The target is a serine aminopeptidase S33 domain-containing protein from Betaproteobacteria.

Target sequence: MKTRDFHFFSGPGLRLAGRLYLPDAHNDLHAGAVFCHGFGGVKEGVPVGLCTRLAQAGYTMLSFDYRGFGASEGQRALLLPQDQIEDTVTALEYLATQVPGIDPARIGIYGTSFGGGIAAVAAAQSTRPRALVMTVPVTSGSHWLRSICRWYEFEMLRQRAVAAIAHKAATGEIEIGERLEIMVPDPRAMTRYAEHTPMAIETAFHVLNHEPIAHASALAIPVLMLGARDDSLVPYEQTTMFFERVTAPKRLEAFEVGNHWLFYDEGLPRAAELVTDWFAQNLG

Starting binder sequence: MEKYLKFLMDEKTEELLKKMLKEMGEEGVKELKENAKKEKERKEKEKRFIFDVLDIVDYYLGLAPNSEIAKELFKYVRKKYIEFLREEGKK

Folding the sequences together gives this model.
């Protein structure tokens, strides 16, 4: 297995930084998937573990930095869910048409955390993916923020986000704070929040209007969901509410013990096994 | 200990720390582990206390939503909690 950094173009011609995880030639299944990481992440973080394991199993994995994050162009630190969905649909098209040796009929999509919902909406819009996996996903932005914020904390955050939009409207300036100002976890969830991550404060407003769950019944491909019952950063109900609405073939694997990072840490080998099996069943 | 090293340090620093741990011997490593455990427990209690203060002030704001002092306190303590988490993540 080897990696290759590359770029592709999305939106109004923005250069996005990507990474391919390529299986060894003798092990190449000529199938692949796009990895959609979460809130404020970059391709050097969460994607590395799973993408490496799936490439060792013979799948070409594509990870990338969404516009405005990491090494990608775009408005720095501004998360617009619709833009991330567009970037993901574009990444699926790149994998299908520009990566040598890929069978375009054998492409999947994997999303985790906030990227779980992004992947689901992209899979409802694009005809490229033939299998979807969602791990500890945010599937309703409004339900998510209300569930992880206290009463006053939610009102304070909402008002601050609206004020940031008003300031932008008056001055053209985007108020940049950081991810932890929006996604402030319960201490039980904080085993991995290591890095300062700049993030536009108005993002909280855009998250409140982001409802991937509305697209669950439009999915026409098999859906695997991996959930962690003890996840206090993204409540387990985000998974079950979405799962109930899926009408395509579907499977839920719920883990009784483990926090939001279960599938990036001690549960990564099991997660990779489940995803590999799902892709083998549905991509060949 | 080793899990945290991969997030905080480069490969050279990690190797030097592993060599230092070998030089400490069995009793030295045991003492280091005990001290690290005590410090981790203290920090977890501190983190929980700061988080609980946010709960208390938020509850009070449900009763007195016009209290500007409580709003200011909430914002300040929340900022300190975020700073605590940020510094913990650097380690």
């Amino acid at each position: 297995m080897k990696t290759r950094d590359f770029h592709f173009f999305s939106g109004p011609g923005l250069r996005l930084a990507g990474r391919l995880y390529l299986p060894d030639a003798h092990n190449d299944l000529h199938a692949g998937a796009v990895f959609c990481h979460g809130f404020g992440g970059v391709k050097e973080g969460v994607p590395v573990g799973l993408c490496t394991r799936l490439a060792q199993a013979g799948y070409t994995m594509l990870s990338f930095d969404y516009r405005g994050f990491g090494a990608s162009e775009g408005q720095r630190a501004l998360l617009l869910p619709q833009d991330q969905i567009e970037d993901t649909v574009t990444a699926l098209e790149y994998l299908a048409t520009q990566v040598p040796g890929i069978d375009p009929a054998r492409i999947g999509i994997y999303g985790t955390s906030f990227g779980g919902g992004i992947a689901a909406v992209a899979a409802a819009q694009s005809t490229r993916p033939r299998a979807l996996v969602m791990t500890v996903p945010v599937t309703s932005g409004s339900h998510w923020l209300r569930s992880i914020c206290r009463w006053y904390e939610f009102e304070m955050l909402r008002q601050r986000a609206v004020a940031a939009i008003a300031h932008k409207a008056a001055t053209g300036e985007i108020e940049i704070g950081e991810r932890l100002e929006i996604m402030v976890p319960d201490p039980r969830a904080m085993t991995r929040y290591a890095e300062h991550t700049p993030m536009a404060i108005e993002t909280a407003f855009h998250v409140l209007n982001h409802e991937p769950i509305a697209h669950a019944s439009a999915l026409a491909i098999p859906v695997l969901m991996l959930g962690a019952r003890d996840d206090s950063l993204v409540p387990y109900e985000q998974t079950t509410m979405f799962f109930e609405r899926v009408t395509a073939p579907k499977r839920l694997e719920a883990f009784e013990v483990g926090n939001h990072w279960l599938f990036y840490d001690e549960g990564l080998p099991r997660a990779a096994e489940l995803v590999t099996d799902w892709f083998a069943q549905n991509l060949g | 200990m080793e899990k945290y090293l991969k997030f905080l340090m480069d490969e050279k620093t990690e190797e030097l720390l592993k060599k230092m741990l070998k030089e400490m011997g069995e009793e030295g490593v045991k003492e280091l582990k005990e001290n690290a455990k005590k410090e981790k427990e203290r920090k977890e209690k501190e983190k929980r206390f700061i988080f609980d203060v946010l709960d208390i002030v938020d509850y009070y704001l449900g009763l007195a939503p016009n209290s500007e002092i409580a709003k200011e306190l909430f914002k300040y303590v929340r900022k300190k909690y975020i700073e605590f988490l940020r510094e913990e993540g650097k380690k």

All structures and binding outcomes described here are computational predictions, not experimental measurements.

## Trial 1: K71D

The binder carrying K71D is predicted to fall far short of the starting design, which remains the baseline. In helix 5 of the binder, K71 rests against target Y152, whereas the variant cannot be placed on the target with confidence. A short, negatively charged aspartate is probably a poor substitute for lysine's long chain beside an aromatic ring.

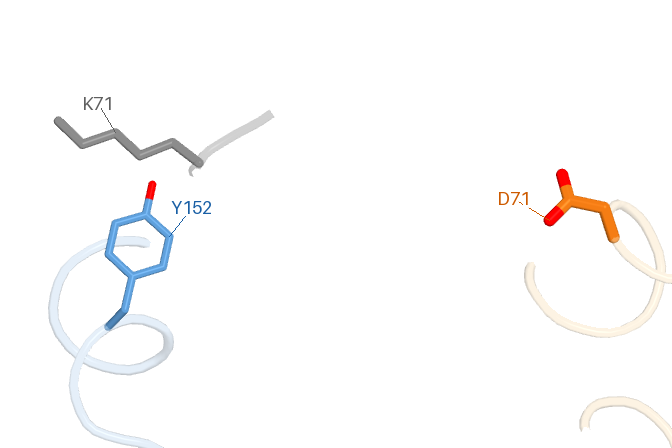
K71D laid onto the earlier pose beside target Y152, with the old side chain gray, the new one orange and the target blue. In every panel, a dashed line is a polar contact in that particular model; the discussion ignores those that don't recur across predictions.

## Trial 2: F49Q

After F49Q, the binder is predicted to hold the target far more tightly than the baseline does. F49, in a binder loop, has no steady partner, while glutamine hydrogen-bonds to the backbone of target V184 and lies against D186. The pose also shifts: binder M1 and Y4 meet target R188 and P187, respectively, as binder K47 leaves P187 and F51 leaves target R150. An amide suits exposed backbone, although the rearrangement may contribute too. F49Q is carried forward.

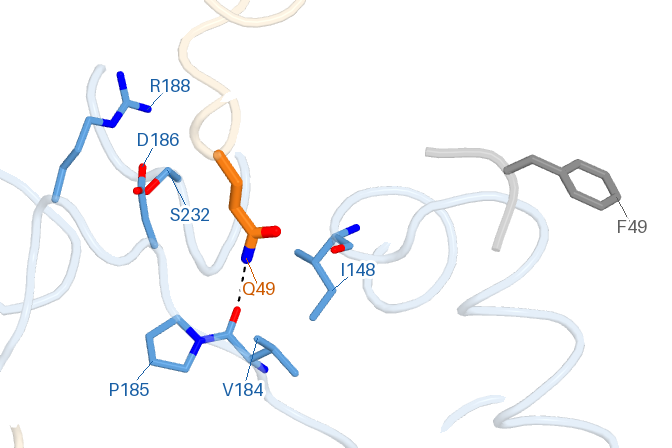
F49Q, with the old binder laid onto the new pose, near target V184, P185 and D186.

## Trial 3: F74L

Variant F74L is modelled as a severely compromised binder and is set aside. From helix 5, F74 spans target Y152, E153 and M156. Leucine no longer reaches E153, and nearby binder R78 loses its contact with M156. The broad, flat ring seems to cover this target helix in a way that a smaller, branched side chain cannot.

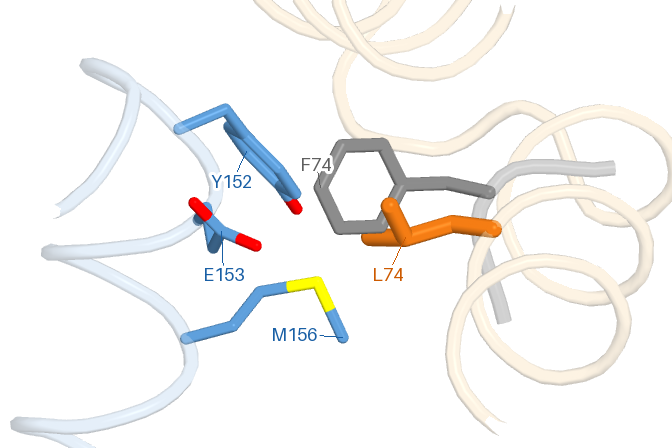
F74L beside target Y152, E153 and M156.

## Trial 4: Q49L and D58W

Predicted binding with Q49L and D58W worsens sharply, and neither mutation is kept. The variant has no reliable bound arrangement. In the baseline, binder Q49 bonds to the backbone of target V184, while D58, in helix 4, bonds to that of target W151, Y152 and E153. Leucine's side chain cannot form hydrogen bonds, and bulky tryptophan cannot accept them as a carboxylate does. Either loss could matter, and this trial cannot separate them.

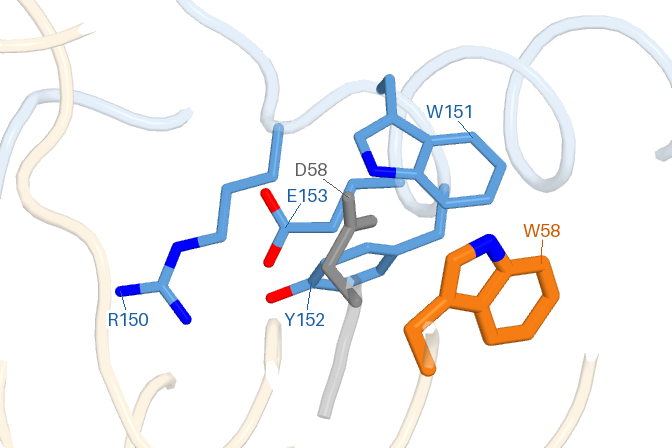
D58W beside target R150, W151, Y152 and E153.

## Trial 5: K47E

K47E leaves the binder weaker in the prediction, so the baseline stands. In the shifted pose, binder loop residue K47 forms a salt bridge with target D230, whereas glutamate only grazes target S232. Binder R48 takes up D230 but gives up its own bridge to target E237. Reversing the charge plausibly leaves the loop short of positive partners for this acidic patch.

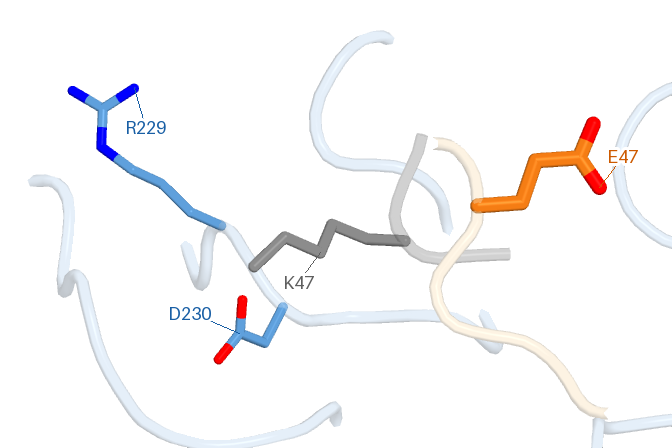
K47E near target R229 and D230.

## Trial 6: Q49D

The prediction for Q49D is a worse binder, and glutamine stays. Aspartate still lies against target D186 but loses the hydrogen bond to the backbone of target V184. It also brings a negative charge close to an acidic residue. Together with the result for phenylalanine, this suggests that the loop position suits a neutral side chain able to donate a hydrogen bond.

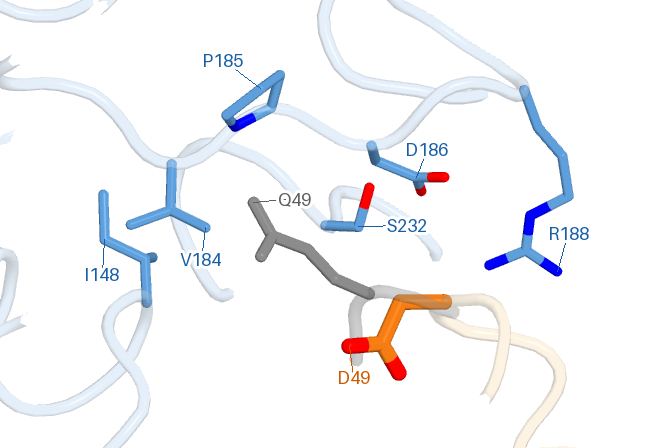
Q49D near target V184, P185 and D186.

## Trial 7: Y81R

The binder carrying Y81R is predicted to outperform the baseline. In helix 5, Y81 touches target V184 and P187 and hydrogen-bonds to the backbone of P185. Arginine keeps V184 and forms a salt bridge with target E153, though it approaches the positive target R150.

Elsewhere, the backbone of binder I50 gains hydrogen bonds to target R150 and D186, while binder D58 and R48 lose some contacts. The new salt bridge and loop bonds appear to outweigh both these losses and the repulsion. Y81R joins the baseline.

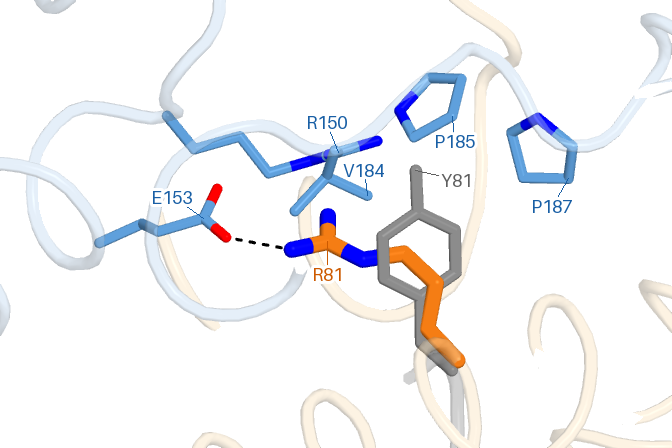
Y81R among target R150, E153, V184, P185 and P187.

## Trial 8: L61A

After L61A, the binder is expected to hold the target more loosely than the baseline does, and the mutation is dropped. Both leucine and alanine touch target Y152 from helix 4, but a methyl group presumably buries much less of the ring. Binder D58 regains contact with Y152 and binder R48 a backbone hydrogen bond with target R188, apparently without making up the difference.

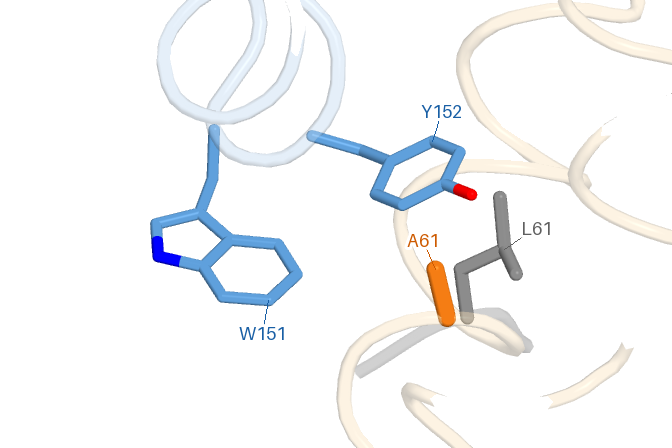
L61A beside target W151 and Y152.

## Trial 9: G62K and L85I

The variant with G62K and L85I is modelled as an improved binder. In helix 4, G62 scarcely reaches target W151, whereas lysine lays a side chain against it. In helix 5, isoleucine keeps leucine's contact with target P187 and adds M190. Each mutation plausibly buries more nonpolar surface, but neither is tested alone, so the credit cannot be divided. Both are carried forward.

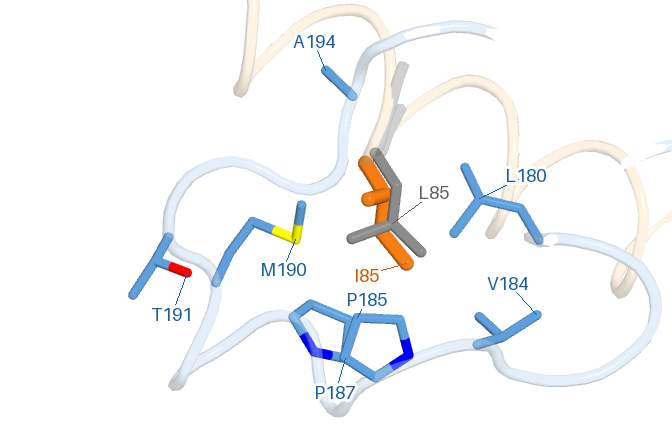
L85I near target P185, P187 and M190.

## Trial 10: L61M

Computed binding with L61M worsens, and leucine is retained. Methionine still meets target Y152, so the contacts alone do not explain the loss. Since both small alanine and long, flexible methionine fall short, this helix 4 position may depend on leucine's particular branched shape.

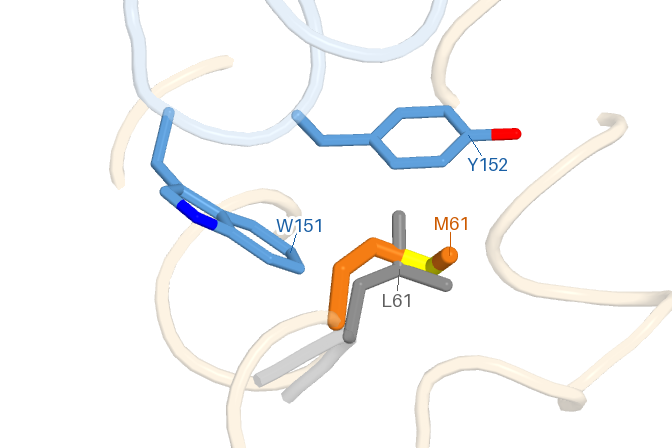
L61M beside target W151 and Y152.

## Trial 11: Y4R and R48K

Y4R and R48K together leave the binder with weaker predicted binding, and neither is adopted. Position 4, in helix 1, touches target P187 with either side chain. In the binder loop, R48 bonds to the backbone of target R229 and pairs with E237; K48 instead makes only a backbone hydrogen bond to target R188. Losing arginine's branched set of donors is a plausible cause, but Y4R may share the responsibility.

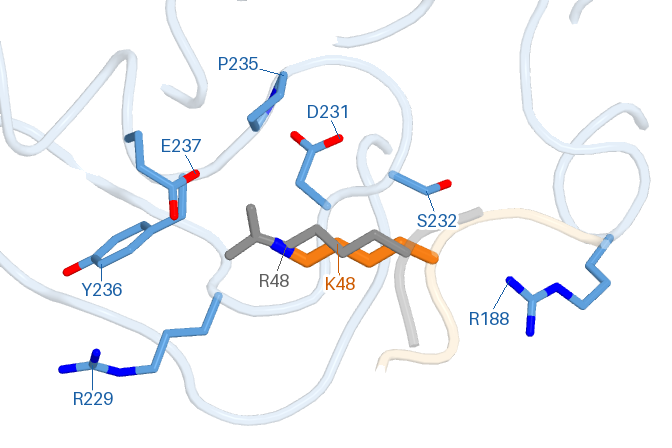
R48K near target R188, R229 and E237.

## Trial 12: D52T

The prediction for D52T is a roughly neutral change, and the baseline stays. Binder loop residue D52 forms a salt bridge with target R150, which threonine only brushes. Binder L54 also leaves R150, while F74 gains contact with target M156. The bridge seems dispensable, perhaps because binder D55 pairs with the same arginine.

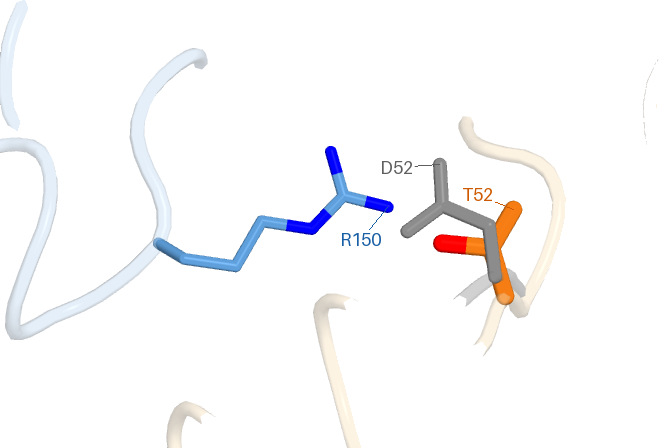
D52T beside target R150.

## Trial 13: K91E

The binder carrying K91E is predicted to match the baseline, which is unchanged. Position 91 is the binder's last residue, and neither lysine nor glutamate makes lasting contact with the target there. Unlike the reversal at position 47, this one has no salt bridge with the target to break.

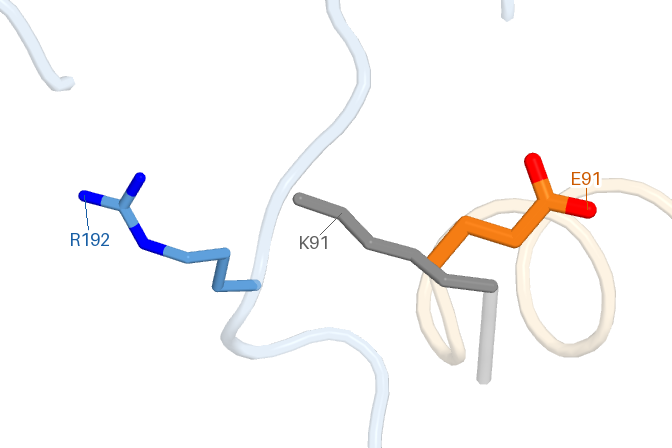
K91E with target R192.

## Trial 14: I82R

After I82R, the binder is expected to hold the target about as tightly as the baseline does. From helix 5, arginine preserves isoleucine's contacts with target L180 and E181 and adds a salt bridge to E178, while binder R81 loses target V184. The changes may cancel, or the bridge may add little because binder R86 already pairs with E178. Isoleucine stays.

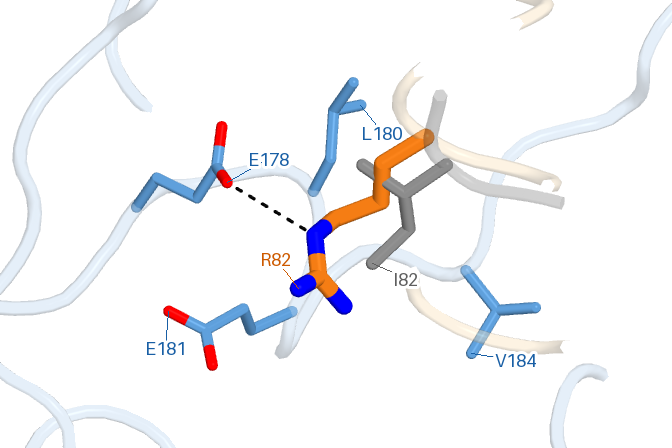
I82R near target E178, L180, E181 and V184.

## Trial 15: K91Q

Variant K91Q is modelled as equivalent to the baseline and is not carried forward. Glutamine, like lysine, finds no steady partner on the target. Positive, negative and neutral side chains all fare alike here, as befits a chain end outside the interface.

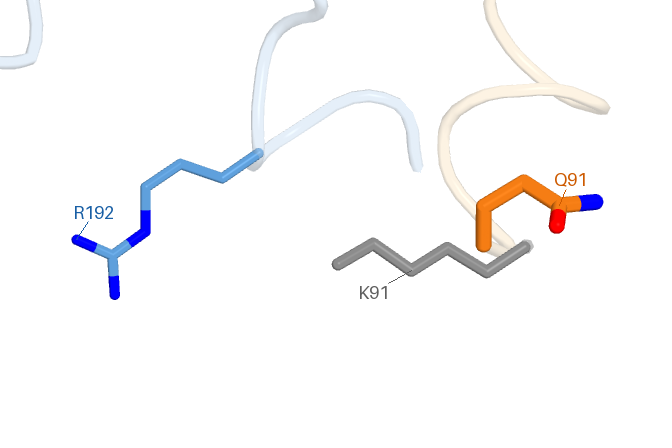
K91Q with target R192.

## Trial 16: D55E

Predicted binding with D55E worsens, so aspartate remains. Either acid lies against target R150 from helix 4 and forms a salt bridge with it, and the variant even gains a contact between binder E88 and target M190. These contacts do not account for the result. Glutamate's extra methylene may impose poorer geometry or cost more to hold still.

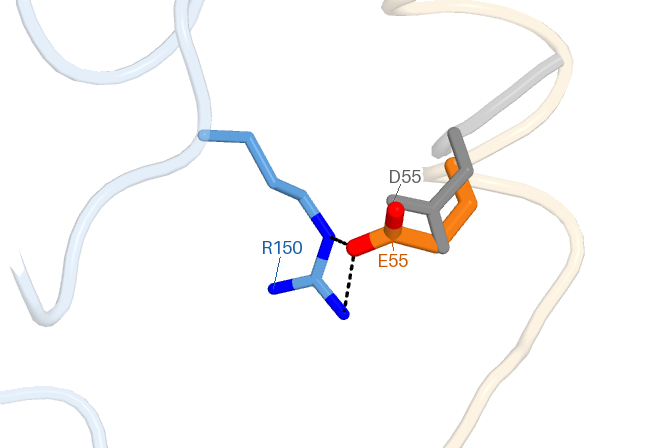
D55E beside target R150.

## Trial 17: F74Y

F74Y leaves the binder weaker by computation, and phenylalanine is kept. Both rings rest on target Y152 and E153 from helix 5, so no lost contact explains the outcome. The added hydroxyl may be crowded or partly buried without a partner. Considered alongside leucine, tyrosine suggests a site suited to an unsubstituted aromatic ring.

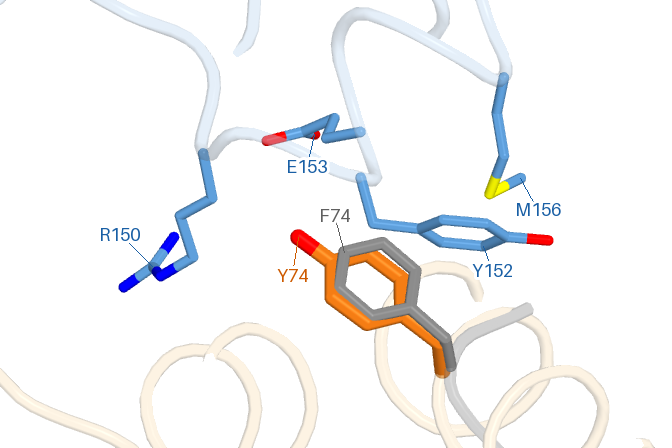
F74Y among target R150, Y152, E153 and M156.

## What the predictions favor

The best design carries F49Q, G62K, Y81R and L85I. It has a confidently modelled interface and is predicted to bind far better than the start.

Final binder sequence: MEKYLKFLMDEKTEELLKKMLKEMGEEGVKELKENAKKEKERKEKEKRQIFDVLDIVDYYLKLAPNSEIAKELFKYVRKKRIEFIREEGKK

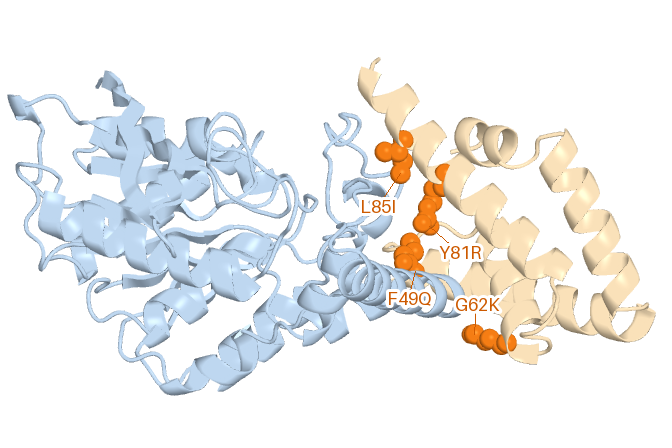
The whole final complex, with the target pale blue, the binder pale orange and side chains that differ from the start as orange spheres.

The predictions favor a close fit of binder helices 4 and 5 around target R150 to M156. On the binder, this means aspartate at 55 to pair with R150, leucine at 61 and phenylalanine at 74 against Y152, and probably aspartate at 58 to accept backbone hydrogen bonds. Binder arginines at 78 and 81 pair with target E153, though 78 is never varied. Lysine at 62 and isoleucine at 85 are favored as a pair, reaching target W151, P187 and M190.

In the binder loop, the predictions favor lysine at 47 and probably arginine at 48, near target D230 and E237. Binder position 49 does best with glutamine, a neutral amide that bonds to target backbone, first at V184 and in the final design at I148.

The substitutions tried at binder positions 52, 82 and 91 make little predicted difference, even when a salt bridge comes or goes. The predictions disfavor acidic residues at 47, 49 and 71, smaller side chains at 61 and 74, and even the conservative mutations D55E, L61M and F74Y, where exact shape appears to matter as much as chemical class.